Interviewer: The target is a SiaC family regulatory phosphoprotein domain-containing protein from Bacteroidota: MELISLESTKKTPNVLLDPSGKIRIGGRSIPEDASKFYDNILNWVLDYCHTPSDSTIVDIELEYFNSGSAKFVMQILRELSELLTEGKDLKVNWYYEEGDDDILERGEYYSSILDLEINFIETD

The starting antibody Fv, numbered sequentially along each chain, is: VH: EVQLVQSGAEVKKPGSSVKVSCKASGGTFSNYIISWVRQAPGQGLEWMGVIILLFGKTNYAQKFQGRVTITADESTSTAYMELSSLRSEDTAVYYCARQPIPGLITDDIPYWGQGTLVTVSS VL: NFMLTQPHSVSESPGKTVTISCTRSSGIIDSDPLQWYQQRPGSAPTTVIYDGSNRPSGVPDRFSGSIDSSSNSASLTISGLKTEDEADYYCQSEDLRLIGMVFGGGTKLTVL

Computed backbone of the complex, before any changes:
Amino acid sequence: MELISLESTKKTPNVLLDPSGKIRIGGRSIPEDASKFYDNILNWVLDYCHTPSDSTIVDIELEYFNSGSAKFVMQILRELSELLTEGKDLKVNWYYEEGDDDILERGEYYSSILDLEINFIETD
Amino acid sequence: EVQLVQSGAEVKKPGSSVKVSCKASGGTFSNYIISWVRQAPGQGLEWMGVIILLFGKTNYAQKFQGRVTITADESTSTAYMELSSLRSEDTAVYYCARQPIPGLITDDIPYWGQGTLVTVSS
Amino acid sequence: NFMLTQPHSVSESPGKTVTISCTRSSGIIDSDPLQWYQQRPGSAPTTVIYDGSNRPSGVPDRFSGSIDSSSNSASLTISGLKTEDEADYYCQSEDLRLIGMVFGGGTKLTVL
């Protein structure tokens, strides 16, 4: 599998997809066509889950994301959560700025709906 | 074709309870959320609560907390809404609505049951 | 904890275009998926727009949905109005934080 690294833009987050088991999505995600941006990312995650590393670390550092992006973040986390049912290690870190209840509560929603343990990490 | 078929109309006395059923056909039952929404005569749509079928988790609107219970039976693909301590202002058409779990990428759309009239009168 | 506000009624002549607004009181309108429902008298609601702008199969392409971030609102636009379009229209947002639905108050469309 290829390592993929995307730089952020005004409307899309930075992304790291490392087949060694490191996945990161950070910044602002407000694409007008979320599927155009996220389809390749989701496809990479699906392929990764066929032959995953023994340990996977996911860092979600989104400052803001629109409803289109929210669907893909949900699906990415859902696919990765299946690693736990296969006996692999998965650690999901969800970063939120101090006082940003909206970002925190969105992460809590994903944790609840997916029945997935998420580490909530407050940043300054 | 997705269909949600609800139980028939009911006439109830104040202080009693009503239990409305919603049988879903089409698709995999556990991939969905079932909401219950009511509409009093001449009024708008009022959300009552939801069950997330995959986990059996429920959430209720604050107005109905303590009086509403939403359950589901996967083996019969049926959701239920029970409203207790009925009053005349609970007279309404009660709808079930099925939607995919928010955040799933799918072609599915919200579908509504035909409605169940519940009349509360002495 | 947000509200959706719709005009109580709108009217327009057959063949014309009408726009029904749906304004969100707090938070950003694009943060949560938004649907539009049509309800004819005596009938259950049916979905005419989902996820802001998507049209279900079988819904005429004269129905369109849009999001306007500057006014924090959604709009349902119906062009080429027909008398059969006379109905109540509701916007509805998912509330991803509370796992619930938020409904607008509804708009009665009259086709004169």

Designer: All structures and effects on binding here are computed estimates, untested by experiment.

Interviewer: What would you anticipate for binding with heavy P102N?

Designer: A predicted decline. This CDR-H3 proline hydrogen-bonds through its backbone to target Y109, and asparagine leaves no reliably modeled complex. Proline's rigidity may hold the loop in shape.

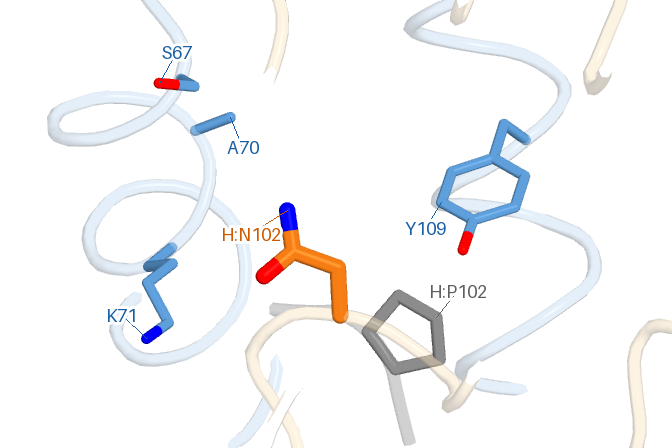
Heavy P102N, old side chain gray and new orange, with target S67, A70, K71 and Y109 in blue. The close-ups each come from a single predicted structure, whose polar contacts are dashed; the text goes by what most predictions agree on, which may be fewer bonds.

Interviewer: After heavy G103A, is the antibody expected to bind more or less avidly?

Designer: Less avidly, the prediction suggests. The CDR-H3 glycine only grazes target K71 and M74, and with alanine the placement becomes uncertain. The loop may need a backbone conformation that favors glycine.

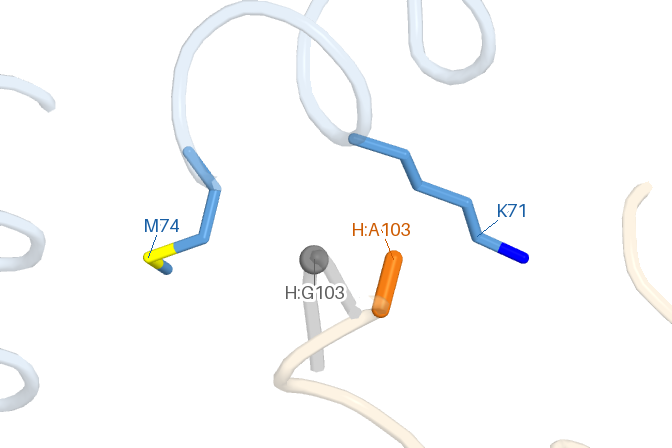
Heavy G103A with target K71 and M74.

Interviewer: Does light D30M improve or worsen binding?

Designer: It worsens predicted binding greatly. The CDR-L1 aspartate rests against target N66 and makes backbone hydrogen bonds with target S67. Methionine gives no dependable pose, perhaps because a long, greasy side chain suits this polar spot poorly.

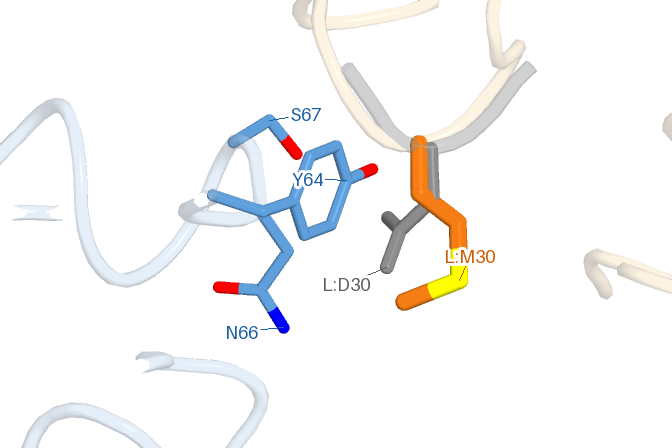
Light D30M, laid onto the earlier pose, with target Y64, N66 and S67.

Interviewer: What would you expect from heavy G103K/L104I with light D30G?

Designer: A steep predicted decline. In the incumbent, heavy G103 skims target K71 and M74, heavy L104 meets target R78, and light D30 holds target N66 and S67. The new design cannot be placed reliably, and no single replacement can be blamed.

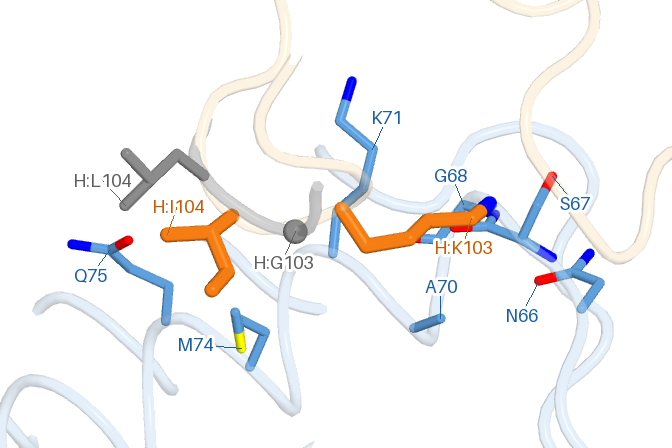
Heavy G103K/L104I, laid onto the earlier pose, with target A70, K71, M74 and Q75.

Interviewer: Is predicted binding tighter or weaker after light R97Y?

Designer: Much weaker, as modeled. The CDR-L3 arginine lies against target E105 and forms a salt bridge with it, while tyrosine leaves the complex uncertain. A rigid ring may fit this acidic patch poorly; how much the lost charge matters is unclear.

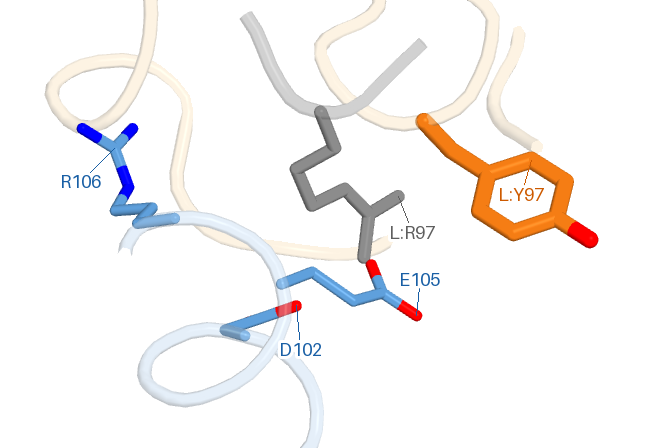
Light R97Y with target D102, E105 and R106.

Interviewer: Can you tell me whether heavy F55R helps or hurts?

Designer: It helps predicted binding, and this design becomes the incumbent. The CDR-H2 phenylalanine sits against target I113 and D115. Arginine keeps the aspartate contact and adds a salt bridge to it, plausibly a better match for an acidic neighbor. The gain comes even though heavy I101, heavy P102 and light D51 lose their links to target I113, Y109 and K71, respectively.

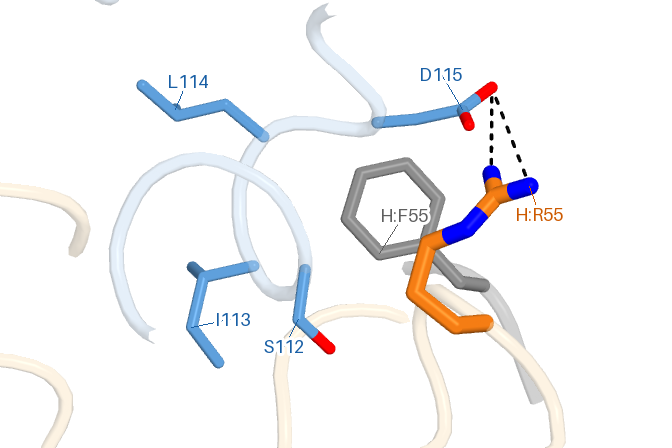
Heavy F55R with target S112, I113, L114 and D115.

Interviewer: What do you anticipate from heavy L54W with light D32F/L96D?

Designer: A large computed decline. Beforehand, heavy L54 brushes target I113, light D32 forms a salt bridge with target R106, and light L96 leans on target R106 and Y109. Afterward, no trustworthy pose emerges. Putting a charge against the tyrosine ring could be costly, but the replacements are not separated.

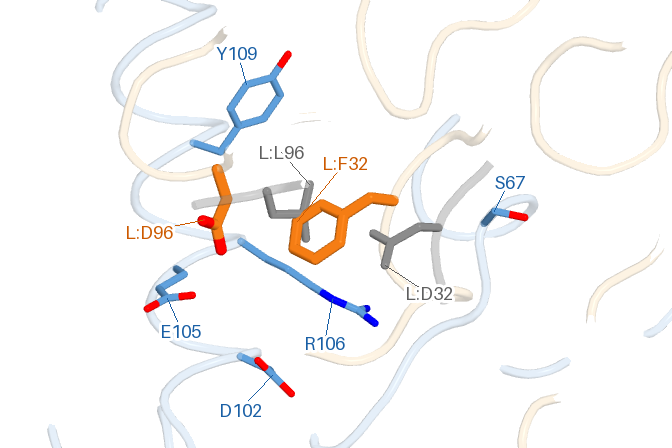
Light D32F/L96D with target E105, R106 and Y109.

Interviewer: With heavy G103P, is modeled binding more or less avid?

Designer: Less avid, by prediction. Glycine lightly touches target K71, M74 and Q75, while proline grazes only the lysine. Light D51 regains target K71 and light E94 engages target Y109, but light P33 leaves target S67. These contacts do not readily explain the decline; proline may restrict the loop unfavorably.

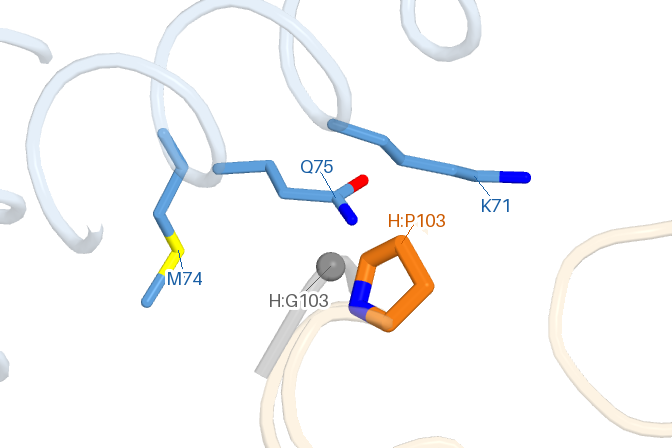
Heavy G103P with target K71, M74 and Q75.

Interviewer: Can you tell me whether light L96M improves or worsens binding to the target?

Designer: Neither; it is predicted to be about neutral, so the incumbent stays. The CDR-L3 leucine contacts target R106 and Y109, and methionine retains only the tyrosine. Hydrophobic contact with that ring may be enough.

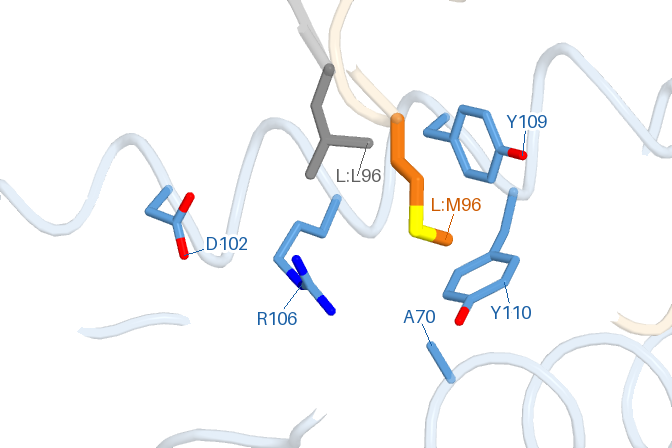
Light L96M with target R106, Y109 and Y110.

Interviewer: What outcome would you expect for heavy I52F/R55K with light S31D?

Designer: A sharp drop in predicted binding. In the incumbent, heavy I52 just reaches target I113, heavy R55 pairs with target D115, and light S31 hydrogen-bonds to target R106. The variant has no convincing placement, so its contacts cannot show which replacement hurts.

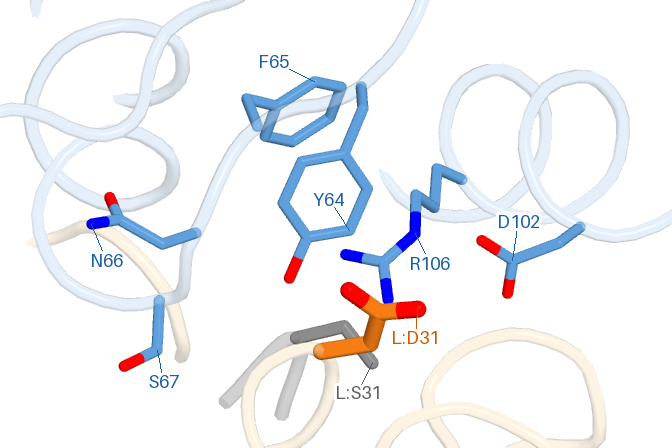
Light S31D, laid onto the earlier pose, with target Y64, D102 and R106.

Interviewer: After light E94L, is the antibody expected to hold on more or less tightly?

Designer: Far more tightly, the prediction says, making this the incumbent. The CDR-L3 glutamate hardly reaches target Y109, whereas leucine settles against it, although light P33 loses target S67. A nonpolar side chain probably suits the aromatic ring and avoids the cost of stripping water from a charge.

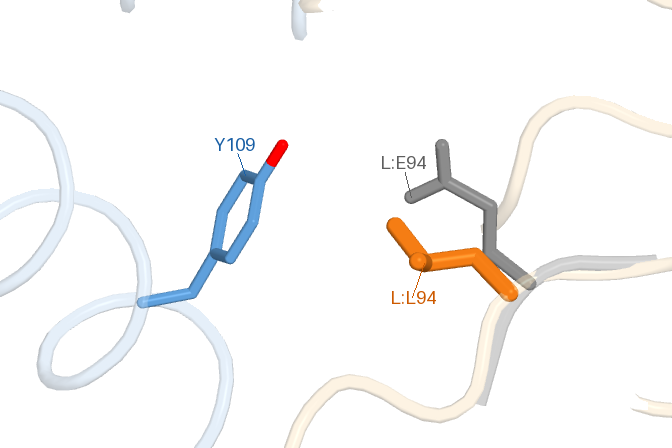
Light E94L with target Y109.

Interviewer: Does heavy I33L/L104W/I105T improve or worsen binding?

Designer: It improves modeled binding, and all three replacements join the incumbent. Heavy W104 keeps leucine's packing and backbone hydrogen bond with target R78 and also reaches target L114. Heavy 33, in CDR-H1, loses a faint touch on target I113, and heavy 105 has no persistent contact before or after.

Elsewhere, light P33 regains target S67, while light L94 and L96 lose their packing against target Y109 and R106, respectively. Tryptophan's broad ring is a plausible contributor, but the credit belongs to the set.

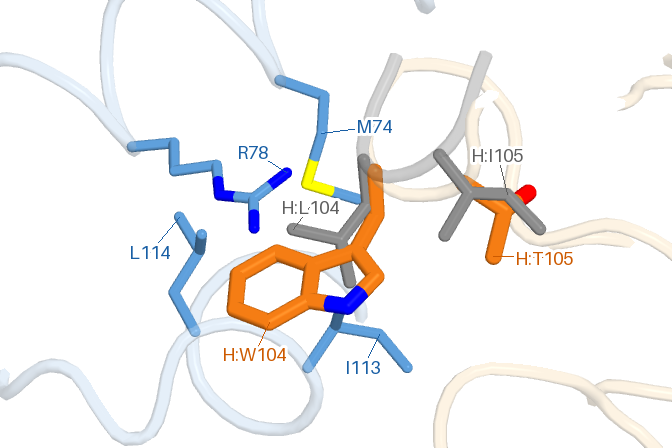
Heavy L104W/I105T with target M74, R78, I113 and L114.

Interviewer: What would you anticipate from heavy I101Y/G103A with light I28W?

Designer: A large predicted decline. Heavy Y101 keeps isoleucine's contact with target I113, heavy A103 presses on target M74, which glycine only skims, and light W28 adds target D102 to the existing contact with target Y64. However, heavy R55 and W104 lose hydrogen bonds to target I113 and R78, respectively. The added bulk may unsettle neighboring interactions.

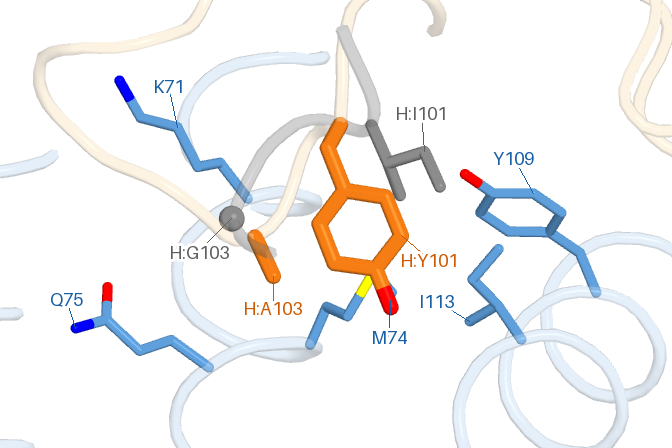
Heavy I101Y/G103A with target M74, Y109 and I113.

Interviewer: After heavy R55L with light D32W/R97E, is predicted binding more or less avid?

Designer: Apparently neither; computed binding is about the same, and the incumbent stays. Heavy L55 gives up arginine's contact with target D115 and its hydrogen bonds to the backbone of target S112 and I113. Light W32 trades a salt bridge with target R106 for packing against target Y109. Light E97 loses salt bridges to target D102 and E105 and puts a like charge near the latter.

Light D30 gains a hydrogen bond to target S67, and light L96 regains target R106. The gains may offset the losses, but the contacts do not fully explain the tie.

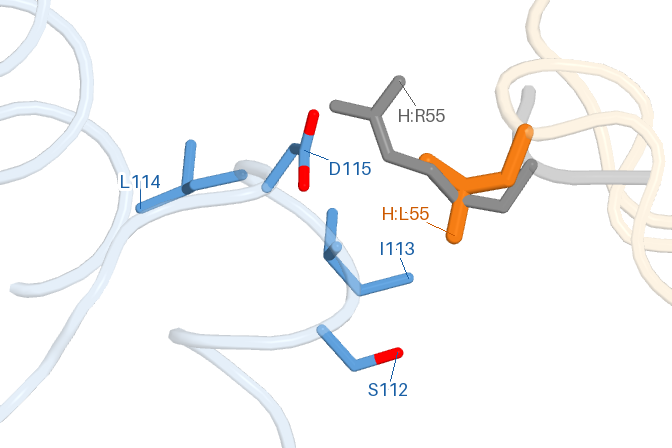
Heavy R55L with target S112, I113, L114 and D115.

Interviewer: Can you tell me whether heavy G103S with light D32R/P33S helps or hurts?

Designer: It hurts predicted binding badly. Heavy S103 rests on target A70, where glycine makes only glancing contacts nearby. Light R32 replaces the salt bridge to target R106 with a like charge, and light S33 loses proline's contact with target S67. The pose shifts, bringing heavy R55 near the similarly positive target R78 and parting heavy W104 from target L114. Repulsion may contribute, though no replacement is isolated.

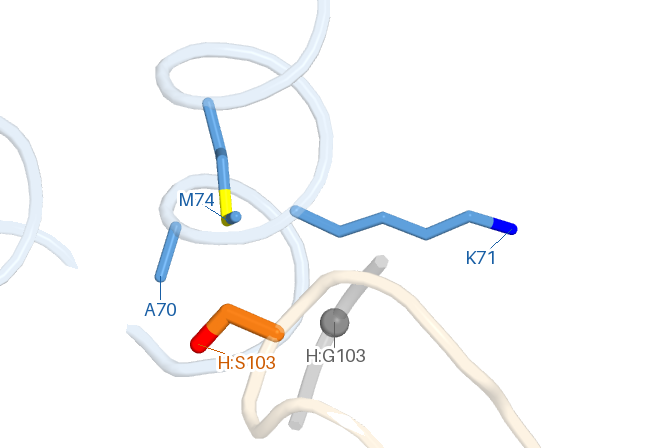
Heavy G103S, with the old binder laid onto the new pose, beside target A70, K71 and M74.

Interviewer: Which design comes out best overall?

Designer: The one carrying heavy I33L/F55R/L104W/I105T and light E94L. Its interface is confidently modeled, and it is predicted to bind far better than the start: VH: EVQLVQSGAEVKKPGSSVKVSCKASGGTFSNYLISWVRQAPGQGLEWMGVIILLRGKTNYAQKFQGRVTITADESTSTAYMELSSLRSEDTAVYYCARQPIPGWTTDDIPYWGQGTLVTVSS VL: NFMLTQPHSVSESPGKTVTISCTRSSGIIDSDPLQWYQQRPGSAPTTVIYDGSNRPSGVPDRFSGSIDSSSNSASLTISGLKTEDEADYYCQSLDLRLIGMVFGGGTKLTVL

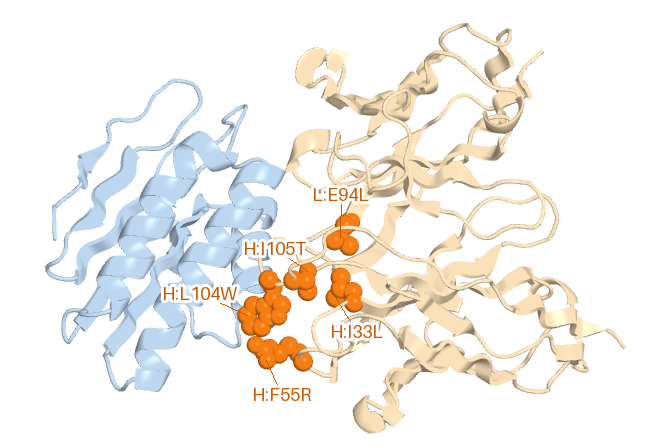
The whole final complex, target pale blue and binder pale orange, with side chains that differ from the start as orange spheres.

Interviewer: What does this target want from a binder?

Designer: The predictions favor nonpolar side chains around target Y109: leucine or methionine at light 96, isoleucine at light 99, and leucine over glutamate at light 94, although that last contact does not persist. In the heavy chain, the best design sets I101 against target I113 and the large aromatic W104 against target R78 and L114.

Around target Y64, N66 and S67, it uses short polar residues at light 30 and 31, flanked by nonpolar light I28 and P33. Its charges complement the target's: heavy R55 near target D115, heavy D108 with target K71, light D32 with target R106, and light R97 with target D102 and E105. Some of these can be exchanged together without a predicted loss, so they are not the only solution.

The predictions also favor keeping heavy P102 and G103, since every design replacing either fares worse. They argue against methionine at light 30 and tyrosine at light 97, and against assuming that more bulk or more contacts will improve predicted binding.